Target, the thiamine biosynthesis protein ThiS: MKITVSGTAKEVKDGLTLPELIELENVEQPEYVTVSINEEFVASADKDSTVLKDGDSVEFLYFMGGGSYGVN

Starting minibinder, 86 residues: SPPNESPAARRLRRVLLVLKFLLKLGVRMDENGEVYYAGSSASEEDAEIWIMDFRIKYPKLMAFKNDPEFGNDPKLLEMEEAIKNQ

The two are predicted to dock like this:
């Protein structure tokens, strides 16, 4: 399936999970990163149970104190 | 193929997304421009980080109001209204 990560199209396996995407993208501080899917925020409690769909647009948001700064 | 997003359009979209998130977390700005945390669940350290990020992002959003291409963008106007009508 195709998804978009920070404006870049990526081909990924069907049923890719958000934790798997976080690993593939080498997110430096996974517990502090904020995730948006289609401009909707994923609650921290939902991160581990979130499955991506074909055509999803994902953004990783980093806060100043969270180890990464700015939005991708 | 879809048109490429300009660097400026991408910056506006990303600033809007961050400010939307900060509002959802409970960060607010009063009528005097003072930024504060109005929620109840964050640690003092997390709230200070979010307040600082709002203070960085809000002027970036307001700078787009002077841009002839983006000054009337509906998402910009909606975000400004959401921030002022807390």
């Amino acid at each position: 399936m195709k998804i978009t990560v920070s404006g870049t199209a990526k081909e990924v396996k069907d049923g890719l999970t958000l934790p798997e995407l976080i690993e593939l993208e080498n997110v430096e501080q996974p517990e502090y990163v904020t995730v948006s899917i289609n401009e909707e925020f994923v609650a921290s409690a939902d991160k581990d149970s979130t499955v991506l769909k074909d055509g999803d647009s994902v953004e990783f948001l980093y806060f100043m104190g969270g180890g990464s700064y700015g939005v991708n | 193929s879809p048109p490429n997003e300009s660097p400026a359009a991408r910056r506006l979209r990303r600033v809007l997304l961050v400010l939307k998130f900060l509002l959802k977390l409970g960060v607010r700005m009063d009528e005097n421009g003072e930024v504060y945390y109005a929620g109840s669940s964050a640690s003092e350290e997390d709230a200070e980080i979010w307040i600082m990020d709002f203070r960085i992002k809000y002027p970036k959003l307001m700078a787009f109001k002077n841009d002839p291409e983006f000054g009337n963008d509906p998402k910009l106007l909606e975000m400004e209204e959401a921030i002022k009508n807390q």

The site combines target strand residues Thr34, Glu59 and Leu61 with loop residues Ser6, Glu39, Phe41 and Phe63 through Gly65. The binder's first helix covers most of it, the second lies against target Phe63 through Gly65, and the third reaches target Glu39. All structures and binding effects here are predictions rather than measurements, and may be mistaken. Each round applies one or more replacements to the template, the best design so far.

Round 1. Is F21V an upgrade over the template?

Result: No, it is a predicted downgrade. Phe21, in the binder's first helix, rests against target Thr34, Phe41 and Phe63. Valine is probably too short to span this largely aromatic patch, though the variant has no reliable pose to confirm that.

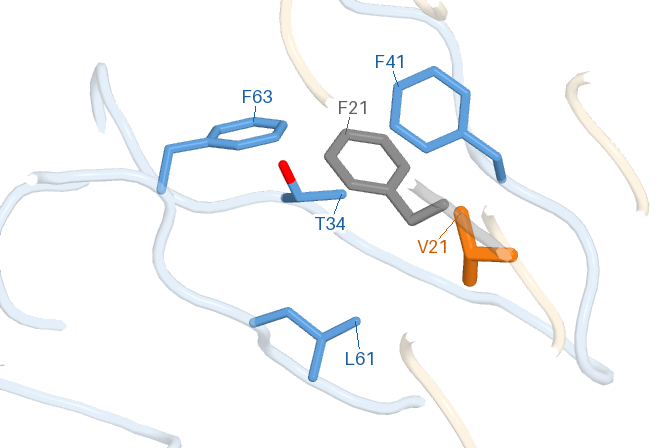
F21V beside target Thr34, Phe41, Leu61 and Phe63, with the old side chain gray, the new one orange and target residues blue. Each close-up shows one of several predicted models, with close polar atoms joined by dashes; the text goes by what most predictions agree on, which may be fewer bonds.

Round 2. What would you expect from K20Y?

Result: Expect weaker binding. First-helix Lys20 hydrogen-bonds to the backbone of target Glu39 and lies against target Phe41. The variant's placement is uncertain, but a rigid, neutral ring may suit this acidic loop less than a flexible, positive chain.

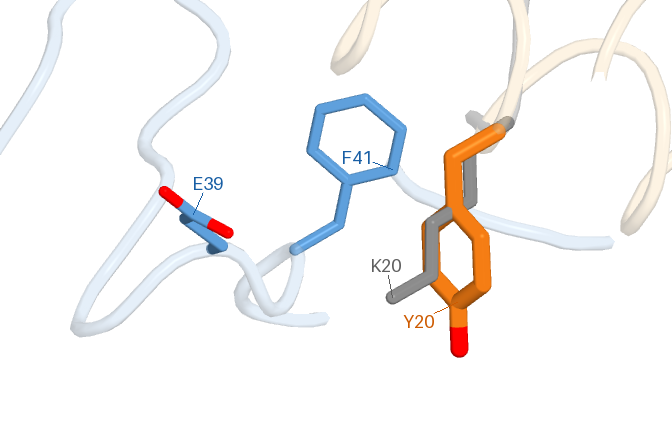
K20Y beside target Glu39 and Phe41.

Round 3. How does F21T+I56R look for binding?

Result: Poor; predicted binding deteriorates. The binder gives up both the Phe21 ring and second-helix Ile56, which touches target Met64. No dependable pose emerges. Making two hydrophobic contacts polar is a plausible cause, but their shares cannot be separated.

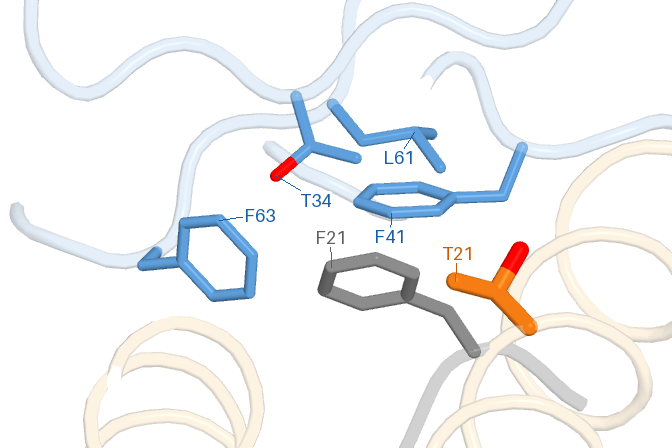
F21T beside target Thr34, Phe41, Leu61 and Phe63.

Round 4. Is R14E an upgrade over the template?

Result: No, it is modelled as a downgrade. First-helix Arg14 has no consistent partner in this template, and the variant cannot be placed reliably, so contacts do not explain the loss. Repulsion from target Glu59 is one possibility.

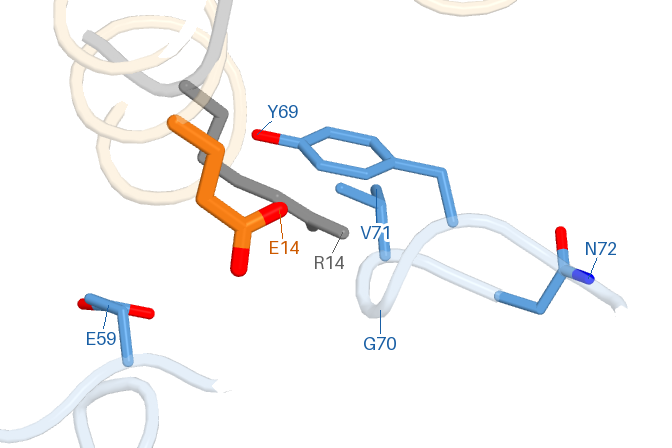
R14E with target Glu59 and Tyr69 through Asn72.

Round 5. What would you expect from I49G?

Result: Expect much stronger binding; this becomes the template. Second-helix Ile49 presses against target Gly65, whereas glycine only grazes target Met64 and Gly65. The gains lie elsewhere: binder Asp46 meets target Gly65, binder Trp50 hydrogen-bonds to that residue's backbone, and binder Val18 reaches target Leu61. Removing the side chain apparently lets the loop settle against the helix.

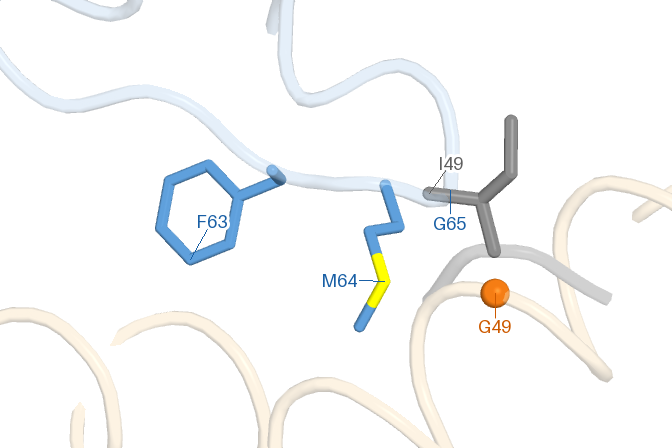
I49G beside target Phe63, Met64 and Gly65.

Round 6. How does L17F look for binding?

Result: Very poor; predicted binding falls sharply. Leucine and phenylalanine at this first-helix position both touch target Glu39 and Glu59, but neighbouring binder Val18 loses target Leu61. The larger ring may keep the helix from seating closely.

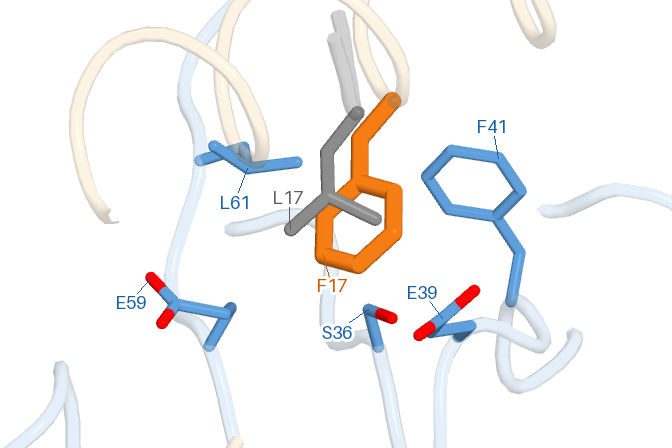
L17F among target Ser36, Glu39, Phe41, Glu59 and Leu61.

Round 7. Is G49A+I56E an upgrade over the template?

Result: No, it is a large predicted downgrade. Binder Ala49 contacts target Met64, which Glu56, unlike isoleucine, hardly reaches. Binder Arg10 and Arg14 add contacts with target Glu59, yet the gains of round 5 disappear. The added methyl may crowd the loop, the new charge may suit methionine poorly, or both.

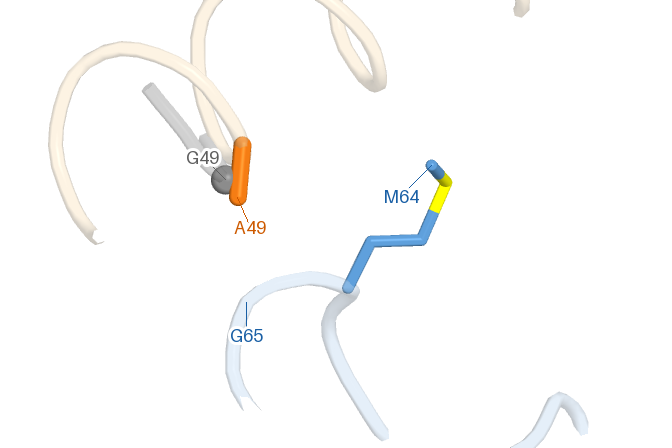
G49A beside target Met64 and Gly65.

Round 8. What would you expect from R14W+K20E?

Result: Expect much weaker binding. In the current template, binder Arg14 forms a salt bridge with target Glu59 and hydrogen-bonds to the target's Phe60 backbone, while binder Lys20 pairs with target Glu40. The variant has no trustworthy pose. Removing two positive charges and adding a negative one probably works against this acidic surface.

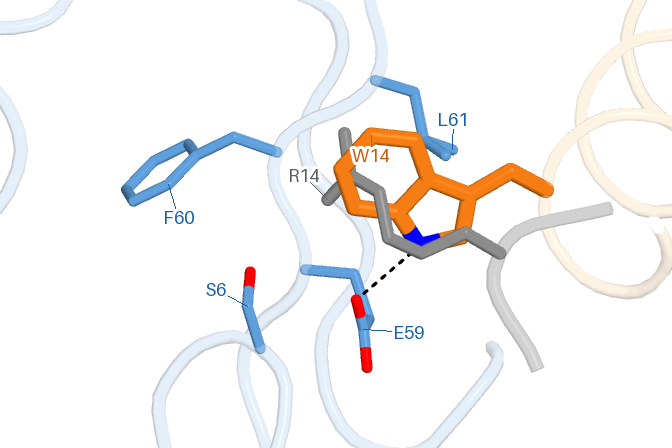
R14W beside target Ser6, Glu59, Phe60 and Leu61.

Round 9. How does L22F+D53L look for binding?

Result: Very poor; modelled binding deteriorates greatly. First-helix position 22 still touches target Phe63. So does second-helix position 53, but leucine cannot reproduce the aspartate's hydrogen bonds to the target backbone at Met64 and Gly65. The pose shifts, binder Asp46 and Trp50 lose contacts with target Gly65, and binder Phe21 loses target Tyr69. The missing hydrogen bonds are a likely cause, although L22F may contribute.

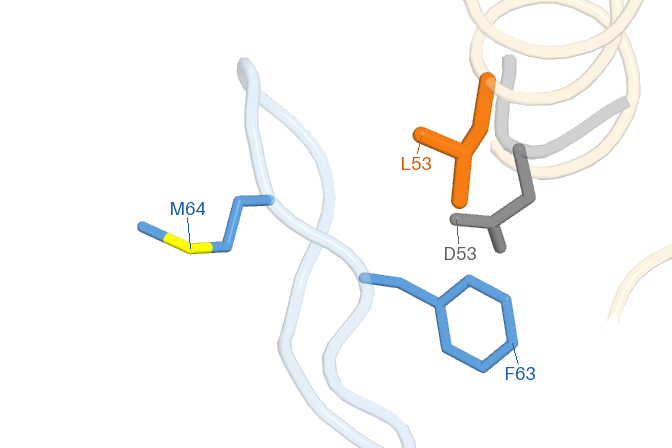
D53L beside target Phe63 and Met64, with the old binder overlaid on the new pose.

Round 10. Is R14L an upgrade over the template?

Result: No, it is predicted to be a sideways move, and the template stays. Binder Leu14 rests against target Glu59 without arginine's salt bridge or backbone hydrogen bond. However, binder Arg10 now pairs with that glutamate, and binder Ser1 and Leu17 reach target Ser57 and Ser36, respectively. These gains may offset the loss.

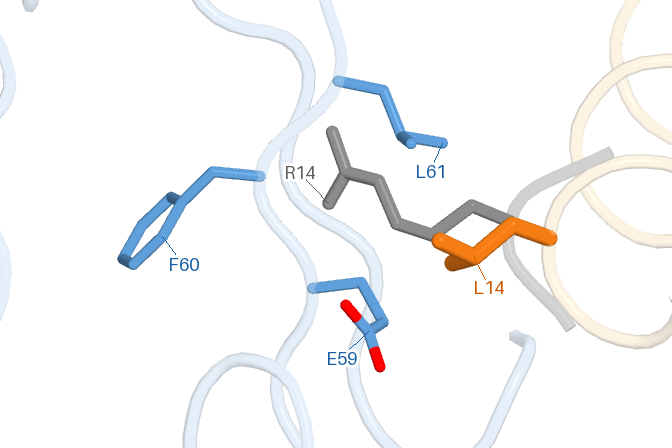
R14L beside target Glu59, Phe60 and Leu61.

Round 11. What would you expect from K20N+G49H?

Result: Expect far weaker binding. The shorter, neutral Asn20 loses lysine's bonds to target Glu39 and Glu40 and only brushes target Phe41. Binder His49 hydrogen-bonds to the target's Met64 backbone, but binder Asp53 loses its bond to target Gly65. Either replacement could account for the decline.

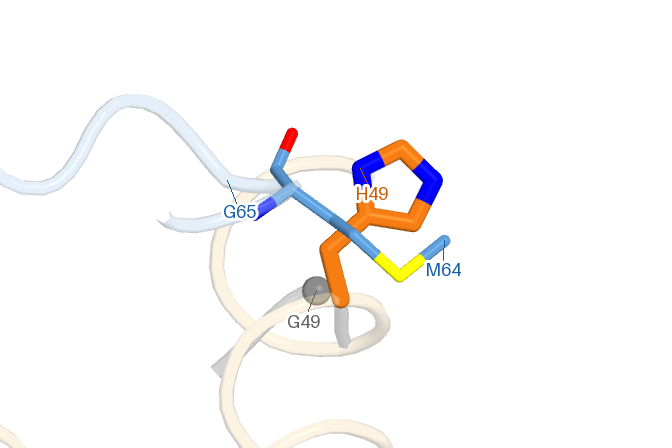
G49H beside target Met64 and Gly65.

Round 12. How does L17A+M52F look for binding?

Result: Very poor; computed binding drops steeply. Binder Leu17 lies against target Glu39 and Glu59, and second-helix Met52 against target Met64. Alanine may leave a gap, and phenylalanine may fit less readily than flexible methionine. With two replacements and no reliable pose, the cause stays open.

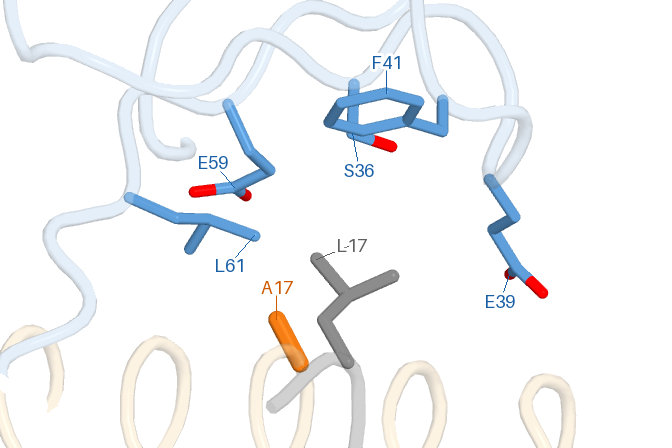
L17A among target Ser36, Glu39, Phe41, Glu59 and Leu61.

Round 13. Is E5Y an upgrade over the template?

Result: No, the prediction is a downgrade. Glu5, in the binder's opening loop, scarcely meets target Gly7, while tyrosine lies against it and adds a hydrogen bond between the backbones. Binder Arg13 gains a bond to target Ser57, and binder Arg10 trades its bond to the target's Ser6 backbone for contacts with Gly7 and Thr8. That trade may be unfavorable, but the contacts offer no clear explanation.

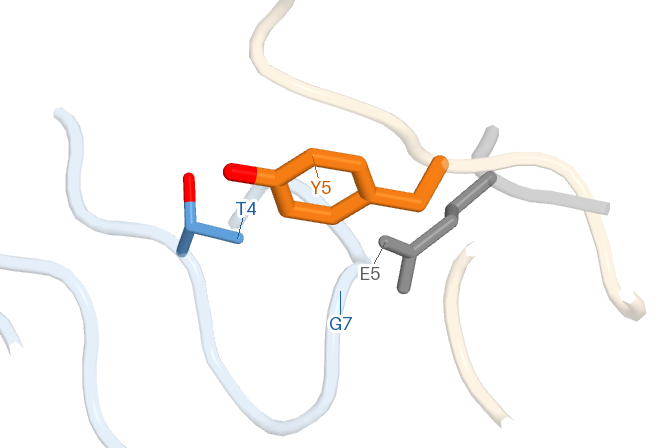
E5Y beside target Thr4 and Gly7.

Round 14. What would you expect from M52E+P59A?

Result: Expect weaker binding. Binder Glu52 still touches target Met64, but binder Ile56 no longer does, while binder Leu17 gains target Ser36 and Phe41. Second-helix position 59 has no lasting target contact before or after. A charge beside hydrophobic methionine may be costly, though replacing proline could also alter the helix's shape.

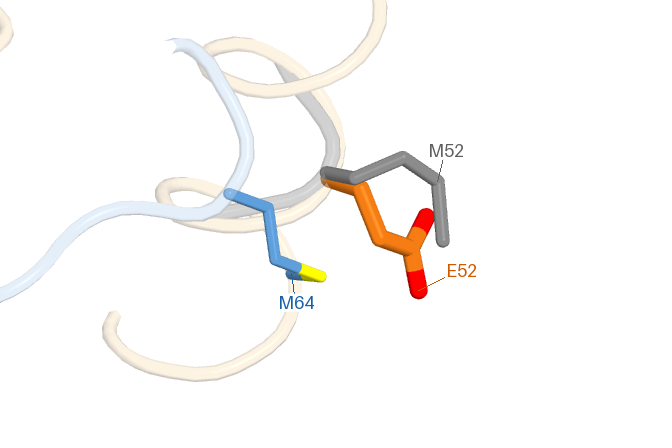
M52E beside target Met64.

Round 15. How does G49L+I56V look for binding?

Result: Poor; predicted binding weakens. Binder Leu49 contacts target Met64 and Gly65, while the shorter Val56 falls away from Met64. Binder Asp53 loses its packing with target Phe63 and its bond to Gly65, and binder Val18 loses target Leu61. This again fits crowding at position 49, without isolating it.

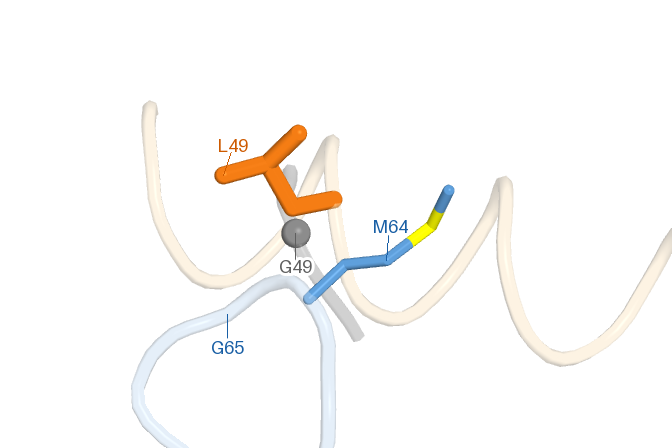
G49L beside target Met64 and Gly65.

Round 16. Is R10H+V18S an upgrade over the template?

Result: Yes, it is a predicted upgrade, and both first-helix replacements join the template. Where Arg10 bonds to the backbone of target Ser6, histidine nestles against target Ser6 and Glu59 and hydrogen-bonds to the glutamate. Binder Ser18 keeps target Phe63 but gives up Leu61, and binder Leu17 gains target Ser36. The more compact side chains may seat the helix better, though neither can be credited alone.

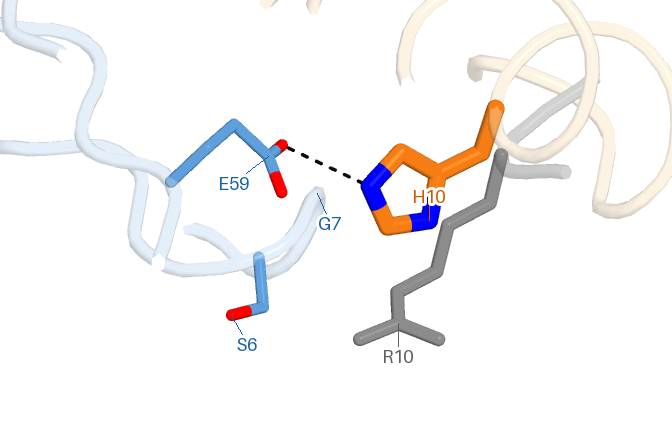
R10H beside target Ser6, Gly7 and Glu59.

Round 17. What would you expect from L25Q?

Result: Expect stronger binding; the replacement is kept. First-helix Leu25 only skims target Tyr69, whereas glutamine hydrogen-bonds to the backbone of target Ser68. Binder Phe21 also gains target Gly67, although binder Ile56 loses target Met64. An amide probably suits the loop's polar backbone better than a hydrocarbon does.

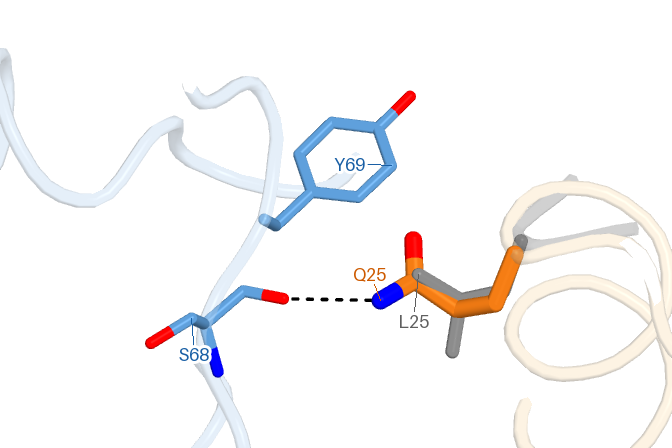
L25Q beside target Ser68 and Tyr69.

The best design, R10H+V18S+L25Q+I49G, has a confidently modelled interface and is predicted to bind far better than the start: SPPNESPAAHRLRRVLLSLKFLLKQGVRMDENGEVYYAGSSASEEDAEGWIMDFRIKYPKLMAFKNDPEFGNDPKLLEMEEAIKNQ

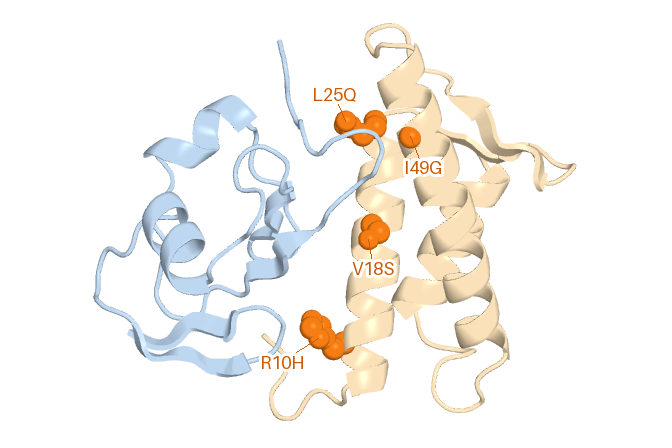
The final complex, with the target pale blue, the binder pale orange and side chains that differ from the start as orange spheres.

Against ThiS, the predictions favor a first helix with an aromatic Phe21 on the target's Phe41 and Phe63 patch and a medium-sized Leu17 nearby. Around these, they favor positive charges and hydrogen-bond donors: binder His10, Arg13 and Arg14 at target Glu59, binder Lys20 and Lys75 at the target's Glu39 loop, and binder Gln25 at the target's Ser68 backbone. Binder position 14 also tolerates leucine, at least with Arg10 present.

On the second helix, they favor room for the target's glycine-rich loop. Binder Gly49 appears to provide it, while Trp50 and Asp53 hydrogen-bond to the loop's backbone and hydrophobic Met52 meets target Met64. They argue against shrinking binder Phe21, enlarging Leu17, replacing Lys20, or placing glutamate at position 14 or tyrosine at position 5. Side chains at position 49 also look best avoided, as do, on the evidence of paired replacements only, losing Asp53 and placing charges at positions 52 or 56.